# Substitutions in a nanobody directed at a DUF1905 protein

A loop proline, flanked by an isoleucine and a phenylalanine, marks the site considered here on the DUF1905 domain-containing protein of Paucilactobacillus nenjiangensis. The binder is a 124-residue nanobody. All structures and outcomes are computed, reflecting predicted interface quality without experimental support.

Target sequence: MESKHFTYDTKIQQSEIGKGGAFVIFPFNIKAMFDKGRVKVNAKFDGVSYSGSVVNMGLKDNDGNVCYILGITKAIRKEIQKEIGDNVNVEVDVIP

Starting nanobody sequence: QVQLVESGGGLVQPGGSLRLSCAASGFTFSKYNMGWFRQDPGKEREFVAALIVRGDTKAYADSVKGRFTISRDNAKNTLYLQMNNPKPEDTAVYYCARGKRSLYIYSESEIAYWGQGTQVTVSS

In silico complex, binder last:
Amino acid sequence: MESKHFTYDTKIQQSEIGKGGAFVIFPFNIKAMFDKGRVKVNAKFDGVSYSGSVVNMGLKDNDGNVCYILGITKAIRKEIQKEIGDNVNVEVDVIP
Amino acid sequence: QVQLVESGGGLVQPGGSLRLSCAASGFTFSKYNMGWFRQDPGKEREFVAALIVRGDTKAYADSVKGRFTISRDNAKNTLYLQMNNPKPEDTAVYYCARGKRSLYIYSESEIAYWGQGTQVTVSS
């Protein structure tokens, strides 16, 4: 049950903190899979490459489970011509 | 009482298409994570696809990405799995599943309710 490559479609969401940052959720449990609270990743947003980290920033589901996130920069949003609220295809490869 | 009833299974040729349906009742359909699992005889059920409420998120097992599409119609309380370009390896009993209210819906332990299953056979 080990996977290092993930693909999904999700909405771009607005960060409640800072000056209009944006994120997507990462709907997989990295603590359970990798025994880590964050992982470095190579991602693609609608095929556009991005290197960053999947992190715990305090977002939780209704059962108290951590909802991990991955940031999506303004530059990337401009390149894919998408805004907060739009769906984006996300591909993630976890870096060991 | 929660009920999940699958339909649309059957025989399909490789490269064809088939659409599975799951009629749901007994809960507020739009509020729960739902998914599709499948099972070969003698094996555990494996994750196929999930529709997660948060972020309107759709996730897929690597083995089906690009070929299968999960969707739902909230007006009809129906979950769908569109199976395009099926392969013999996709032969299995397919189960509709409703998750607990948690974000994760990728293993049997995260599932609250199961349908009865519908057989899909991809001719070799």

Numbering is sequential along each chain and follows no antibody scheme. In the starting model, the binder's CDR2 loop runs along the target strand bearing Asp9 to Lys11, while CDR3 meets target Pro27 to Asn29 and the loop around target Asp61. Every substitution is made on the binder, in the current lead, which is initially the starting design.

## Trial 1

Isoleucine 52 to methionine alters a CDR2 residue resting on target Pro27. Our calculations indicate that it disfavors complex formation. Methionine still reaches Pro27, so the contacts do not explain the loss, though its greater flexibility may carry a cost.

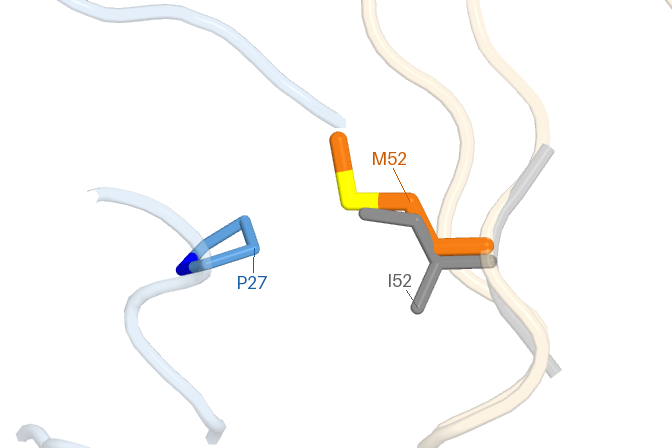
Isoleucine 52 to methionine beside target Pro27, with the old side chain gray, the new one orange and target residues blue. These views use one predicted model apiece and draw its polar contacts as dashes; the description keeps to bonds found in a majority of the models.

## Trial 2

Threonine 57 to alanine trims a CDR2 residue that touches target Tyr8, Thr10, Ile25 and Pro27 and hydrogen-bonds to Thr10. With this substitution, the predicted complex is far weaker. No reliable binding arrangement emerges, suggesting that threonine's packing and hydroxyl help anchor CDR2.

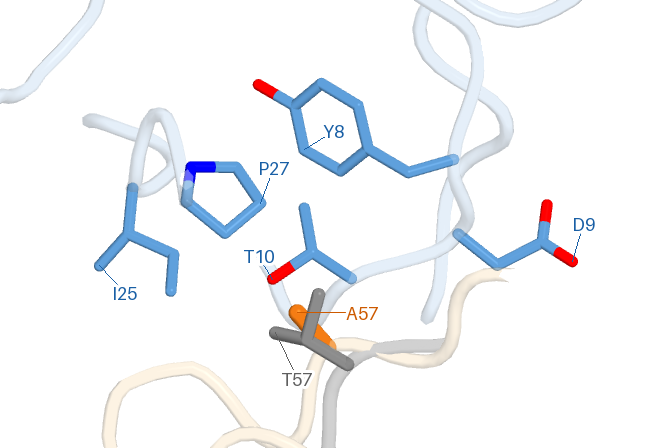
Threonine 57 to alanine, with target Tyr8, Thr10, Ile25 and Pro27.

## Trial 3

Arginine 54 to glutamate accompanies glycine 55 to leucine in CDR2. The arginine lies against target Ile25 and Leu59 and hydrogen-bonds to the Lys60 backbone; the glycine backbone bonds to target Thr10 and Lys11. Predicted affinity falls sharply relative to the current lead. The binder cannot be placed with confidence, and charge reversal, added bulk or both could be responsible.

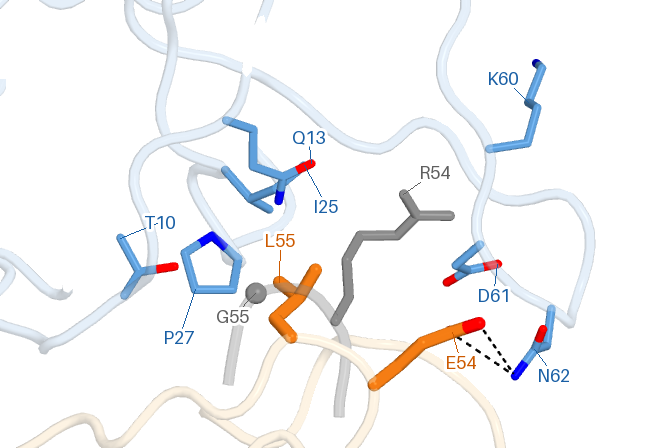
Arginine 54 to glutamate and glycine 55 to leucine, with target Thr10, Ile25 and Lys60.

## Trial 4

Glycine 55 to serine adds a small polar side chain where the backbone bonds to target Thr10 and Lys11. This binder is predicted to underperform the current lead by a wide margin. Ser55 keeps the Lys11 bond but not the Thr10 bond, and touches target Ile25, which binder Arg54 releases. A hydroxyl may be poorly accommodated against that nonpolar residue.

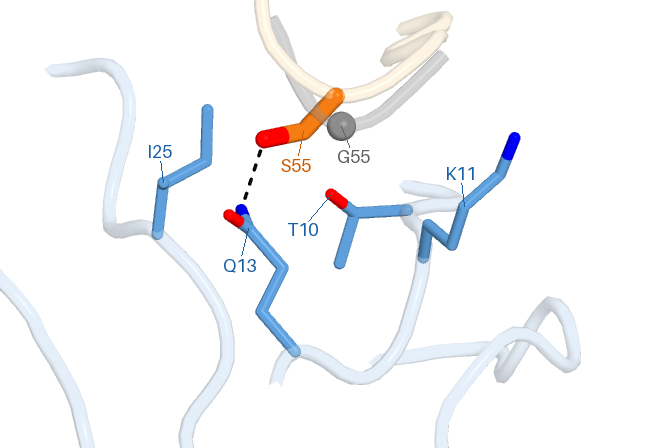
Glycine 55 to serine, with target Thr10, Lys11, Gln13 and Ile25.

## Trial 5

Glycine 55 to aspartate brings a charge to the same contact with target Thr10 and Lys11. Calculations indicate that it strongly disfavors complex formation. No dependable pose results, perhaps because a carboxylate is costly to strip of water near target Ile25.

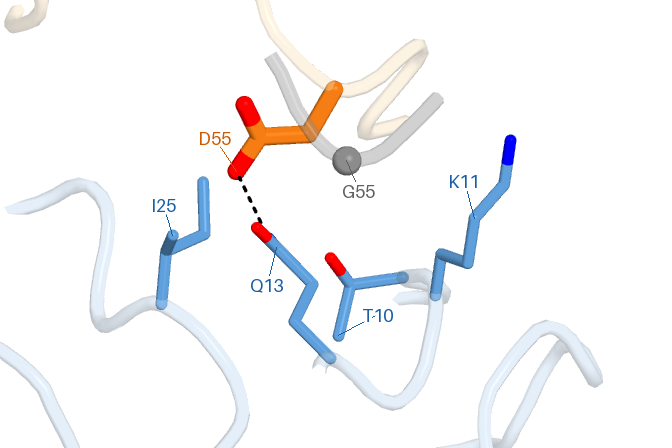
Glycine 55 to aspartate, with target Thr10, Lys11, Gln13 and Ile25.

## Trial 6

Glycine 55 to proline places a ring in the backbone facing target Thr10 and Lys11. Once it is introduced, the modelled complex is weaker. Proline contacts target Gln13 and Ile25, but the backbone bonds disappear, and binder Arg54 loses target Ile25, Leu59 and Lys60. Proline's rigidity and missing amide hydrogen probably disturb the strand pairing.

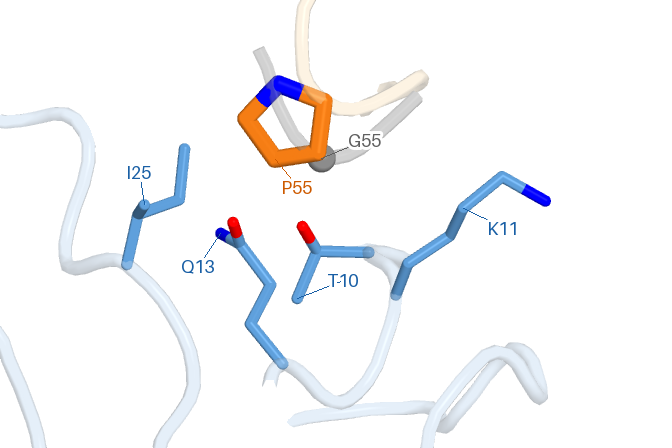
Glycine 55 to proline, with target Thr10, Lys11, Gln13 and Ile25.

## Trial 7

Glycine 55 to alanine adds a methyl group to the residue bonded to target Thr10 and Lys11. Predicted affinity increases, and this variant becomes the current lead. Ala55 gives up the Thr10 bond, retains the Lys11 pairing and touches target Gln13. A methyl plausibly adds packing without burying a polar group or sacrificing the amide hydrogen.

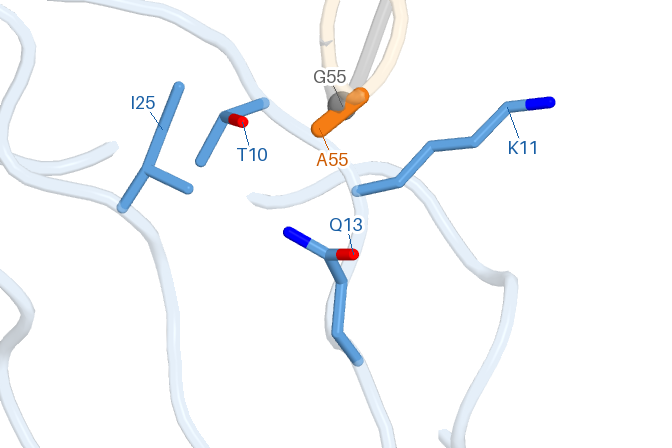
Glycine 55 to alanine, with target Thr10, Lys11, Gln13 and Ile25.

## Trial 8

Arginine 54 to proline and alanine 55 to isoleucine replace residues contacting target Ile25, Leu59 and Lys60, and target Lys11 and Gln13, respectively. This binder is expected to fall far short of the current lead. Its placement is uncertain; a constrained backbone, a bulky branch or the missing arginine could each contribute.

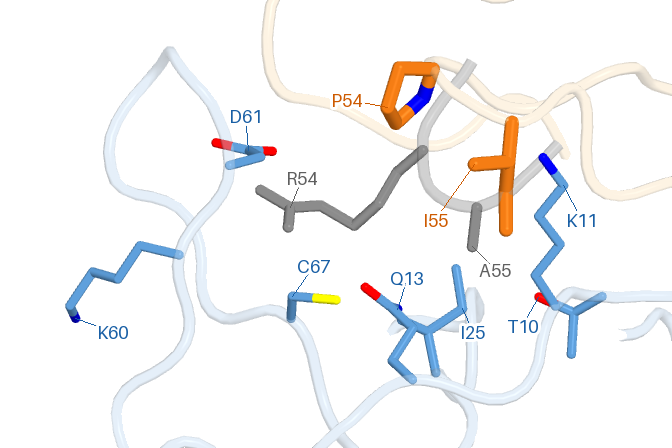
Arginine 54 to proline and alanine 55 to isoleucine, laid onto the earlier design's pose, with target Lys11, Gln13, Ile25 and Lys60.

## Trial 9

Arginine 101 to lysine and serine 102 to glutamine alter CDR3 residues that engage target Asp63, through a salt bridge and a backbone hydrogen bond respectively. Our calculations find the pair roughly neutral, and it is not kept. Both new residues only graze the target, while binder framework residues Asp62 and Lys65 gain contact with target His5, possibly compensating.

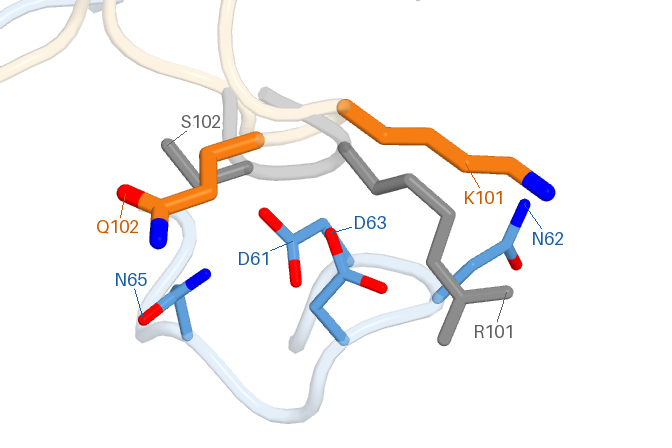
Arginine 101 to lysine and serine 102 to glutamine, with target Asp61, Asn62, Asp63 and Asn65.

## Trial 10

Arginine 54 to serine is paired with leucine 103 to serine. The arginine contacts target Ile25, Leu59 and Lys60, and the CDR3 leucine sits against target Pro27, Asp61 and Cys67. With both introduced, the predicted complex is weaker. Ser54 only brushes Ile25, Ser103 has no lasting contact, and binder Asp56 stops packing against target Lys11. Lost packing at either position is a likely cause.

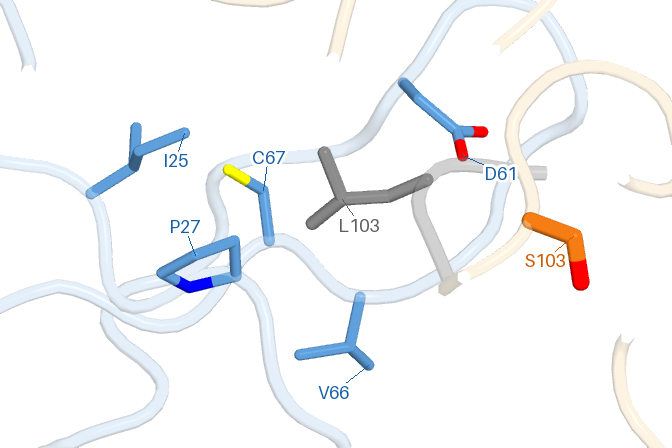
Leucine 103 to serine, with target Pro27, Asp61 and Cys67.

## Trial 11

Glutamate 108 to threonine changes a CDR3 residue with no persistent target contact. Computed affinity increases, and Thr108 joins Ala55 in the current lead. Threonine also stays clear of the target. Binder Asp62 now touches target His5, but the contacts offer no direct explanation.

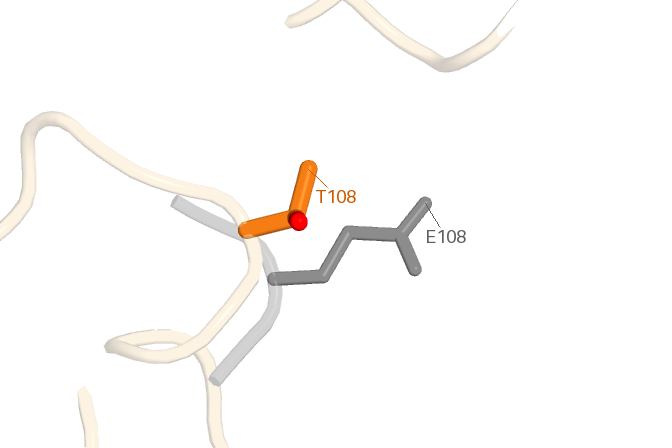
Glutamate 108 to threonine, with no target residue near enough to draw.

## Trial 12

Tyrosine 104 to asparagine replaces a CDR3 side chain that lies across target Pro27, Phe28 and Asn29 and hydrogen-bonds to the target Val66 backbone. This binder greatly underperforms the current lead in predicted binding. Asparagine retains only Asn29, and binder Leu103 loses Pro27, although binder Thr57 gains it. Asparagine seems too short to span this surface.

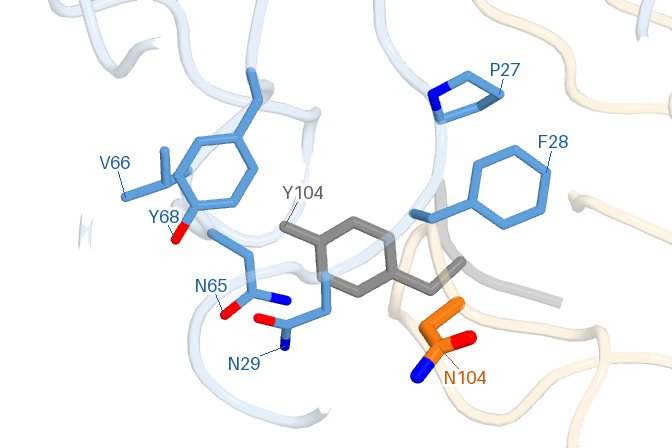
Tyrosine 104 to asparagine, with target Pro27, Phe28, Asn29 and Val66.

## Trial 13

Arginine 54 to aspartate comes with arginine 101 to threonine. In the current lead, Arg54 contacts target Ile25, Leu59, Cys67 and the Lys60 backbone, whereas Arg101 only skims target Asp63. Calculations indicate that the pair strongly disfavors complex formation. Asp54 keeps just Ile25, Thr101 meets target Asn65, and binder Asp56 loses its packing with target Lys11. The losses at position 54 are the likelier cause, but neither substitution is isolated.

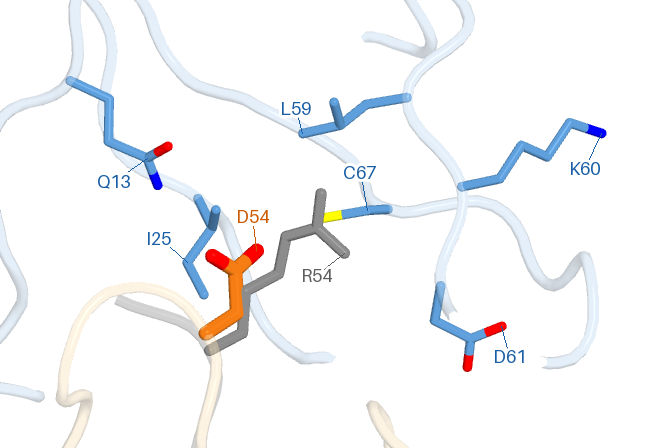
Arginine 54 to aspartate, with target Ile25, Leu59, Lys60 and Cys67.

## Trial 14

Leucine 103 to glycine and tyrosine 104 to serine shorten neighbors that together cover target Pro27 to Asn29, Asp61, Val66 and Cys67. The resulting complex is predicted to be much weaker. Gly103 makes a backbone bond to Asp61, and Ser104 scarcely reaches Pro27. New contacts elsewhere, including a bond from binder Ser102 to target Asp63, apparently cannot replace the lost packing.

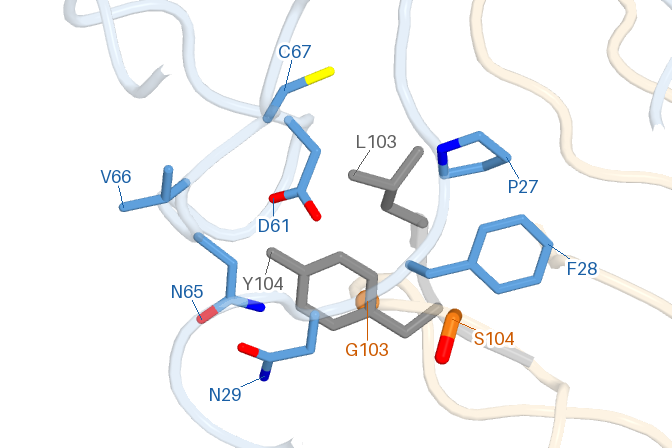
Leucine 103 to glycine and tyrosine 104 to serine, with target Pro27, Phe28, Asp61 and Cys67.

## Trial 15

Tyrosine 104 to glycine removes the side chain contacting target Pro27 to Asn29 and Val66. Modelled affinity drops steeply. Glycine makes only glancing contact with Pro27, and packing with target Lys11 and His5 also lapses. Binder Thr57 and Arg101 gain contacts, seemingly too little to offset the missing ring.

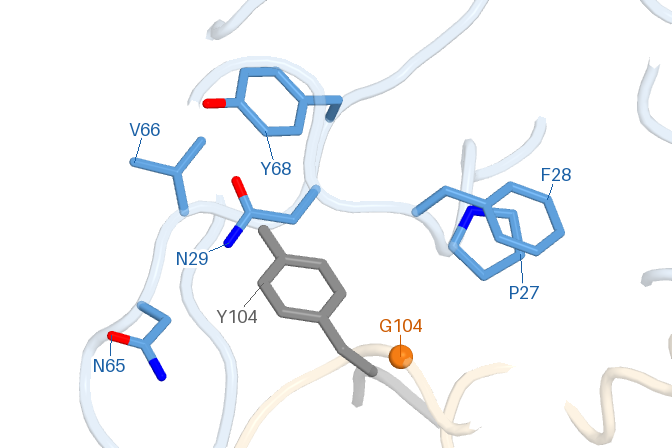
Tyrosine 104 to glycine, with target Pro27, Phe28, Asn29 and Val66.

## Trial 16

Tyrosine 104 to leucine puts an aliphatic group where the phenol meets target Pro27 to Asn29 and Val66. This binder is predicted to trail the current lead by far. Leucine still touches Pro27, Phe28 and Asn29, but the Val66 bond is gone, as is binder Asp62's contact with target His5. Hydrophobic contact alone appears insufficient, implicating the flat ring, the hydroxyl or both.

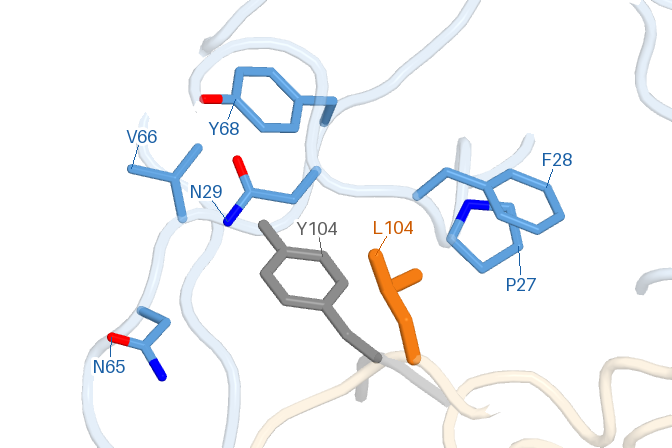
Tyrosine 104 to leucine, with target Pro27, Phe28, Asn29 and Val66.

## Trial 17

Threonine 57 to serine removes a methyl from the residue that rests on target Tyr8 and Thr10 and hydrogen-bonds to the latter. Our calculations indicate that it strongly disfavors complex formation. As with alanine, no trustworthy pose is found. Since serine retains a hydroxyl, the methyl probably supplies important packing or orients that hydroxyl.

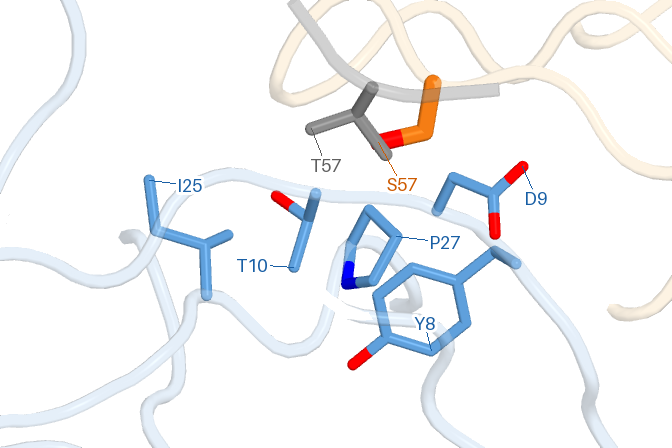
Threonine 57 to serine, with target Tyr8, Asp9 and Thr10.

## Trial 18

Alanine 55 to glycine and tyrosine 104 to tryptophan alter the backbone partner of target Lys11 and the residue spanning target Pro27 to Asn29 and Val66. When both are introduced, the computed complex is far weaker. Glycine regains its bond to target Thr10. Tryptophan extends the packing to target Tyr68 but lacks the Val66 bond, and binder Leu103 loses Pro27. The larger ring may fit poorly, although undoing the favorable alanine confounds the comparison.

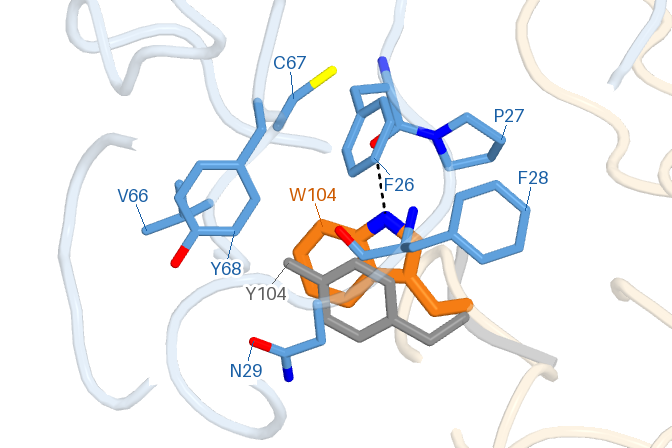
Tyrosine 104 to tryptophan, with target Pro27, Phe28, Asn29, Val66 and Tyr68.

## Trial 19

Tyrosine 32 to alanine, at a CDR1 position without stable target contact, accompanies arginine 101 to serine, at a position grazing target Asp63. Predicted affinity increases, and both are kept. Ala32 remains out of contact, and Ser101 lightly brushes target Asp61, Asp63 and Asn65. Binder Ala55 gains target Ile25 and binder Tyr106 gains target Phe6, suggesting a subtle resettling that cannot be credited to either substitution alone.

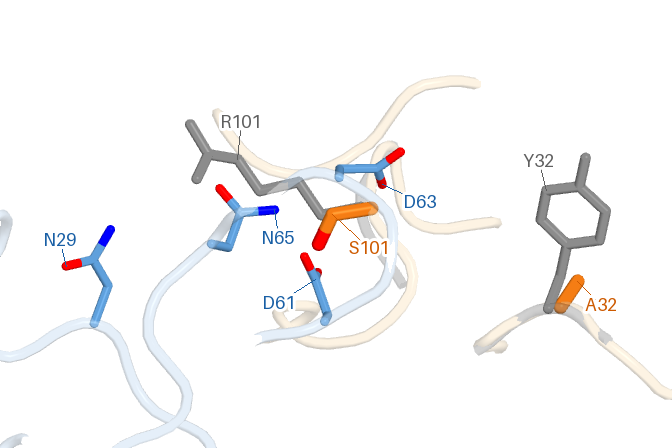
Tyrosine 32 to alanine and arginine 101 to serine, with target Asn29, Asp61, Asp63 and Asn65.

## The final design

The best design comes from trial 19 and carries tyrosine 32 to alanine, glycine 55 to alanine, arginine 101 to serine and glutamate 108 to threonine. Its interface is confidently modelled, and its predicted binding is far better than that of the starting design.

Final sequence: QVQLVESGGGLVQPGGSLRLSCAASGFTFSKANMGWFRQDPGKEREFVAALIVRADTKAYADSVKGRFTISRDNAKNTLYLQMNNPKPEDTAVYYCARGKSSLYIYSTSEIAYWGQGTQVTVSS

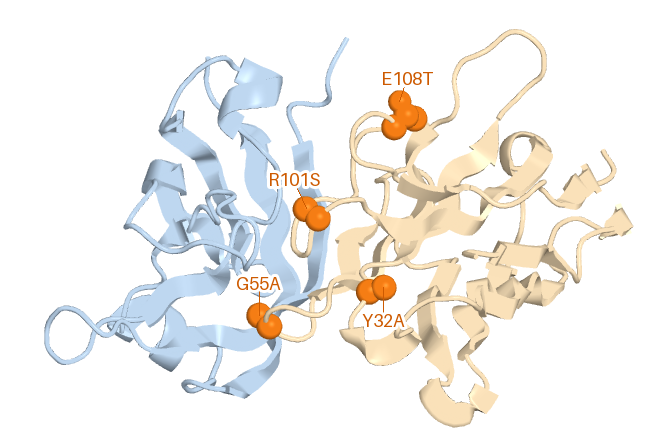
The final complex, with the target pale blue, the binder pale orange and side chains that differ from the start as orange spheres.

## What the target wants from a binder

The predictions favor a binder that pairs with the target strand, here through backbone bonds from binder Ala55, Lys58 and Tyr60 to target Lys11, Asp9 and Thr7. Along this stretch they favor threonine at position 57, where neither serine nor alanine suffices, and small, nonpolar alanine at 55, where serine, aspartate and proline are best avoided. Isoleucine is preferred to methionine at 52.

In CDR3, the predictions favor tyrosine at 104, covering target Pro27 to Asn29 while bonding to the target Val66 backbone. Smaller or aliphatic replacements fare much worse. Binder Tyr106, which is never varied, extends the packing to target Phe6, Phe28 and Met33. The binder's long, positive Arg54 and hydrophobic Leu103 also appear worth retaining, although each is changed only alongside another residue. Binder positions 32, 101, 102 and 108 appear more tolerant, so the predictions favor varying this periphery while preserving the strand pairing and the packing around target Pro27.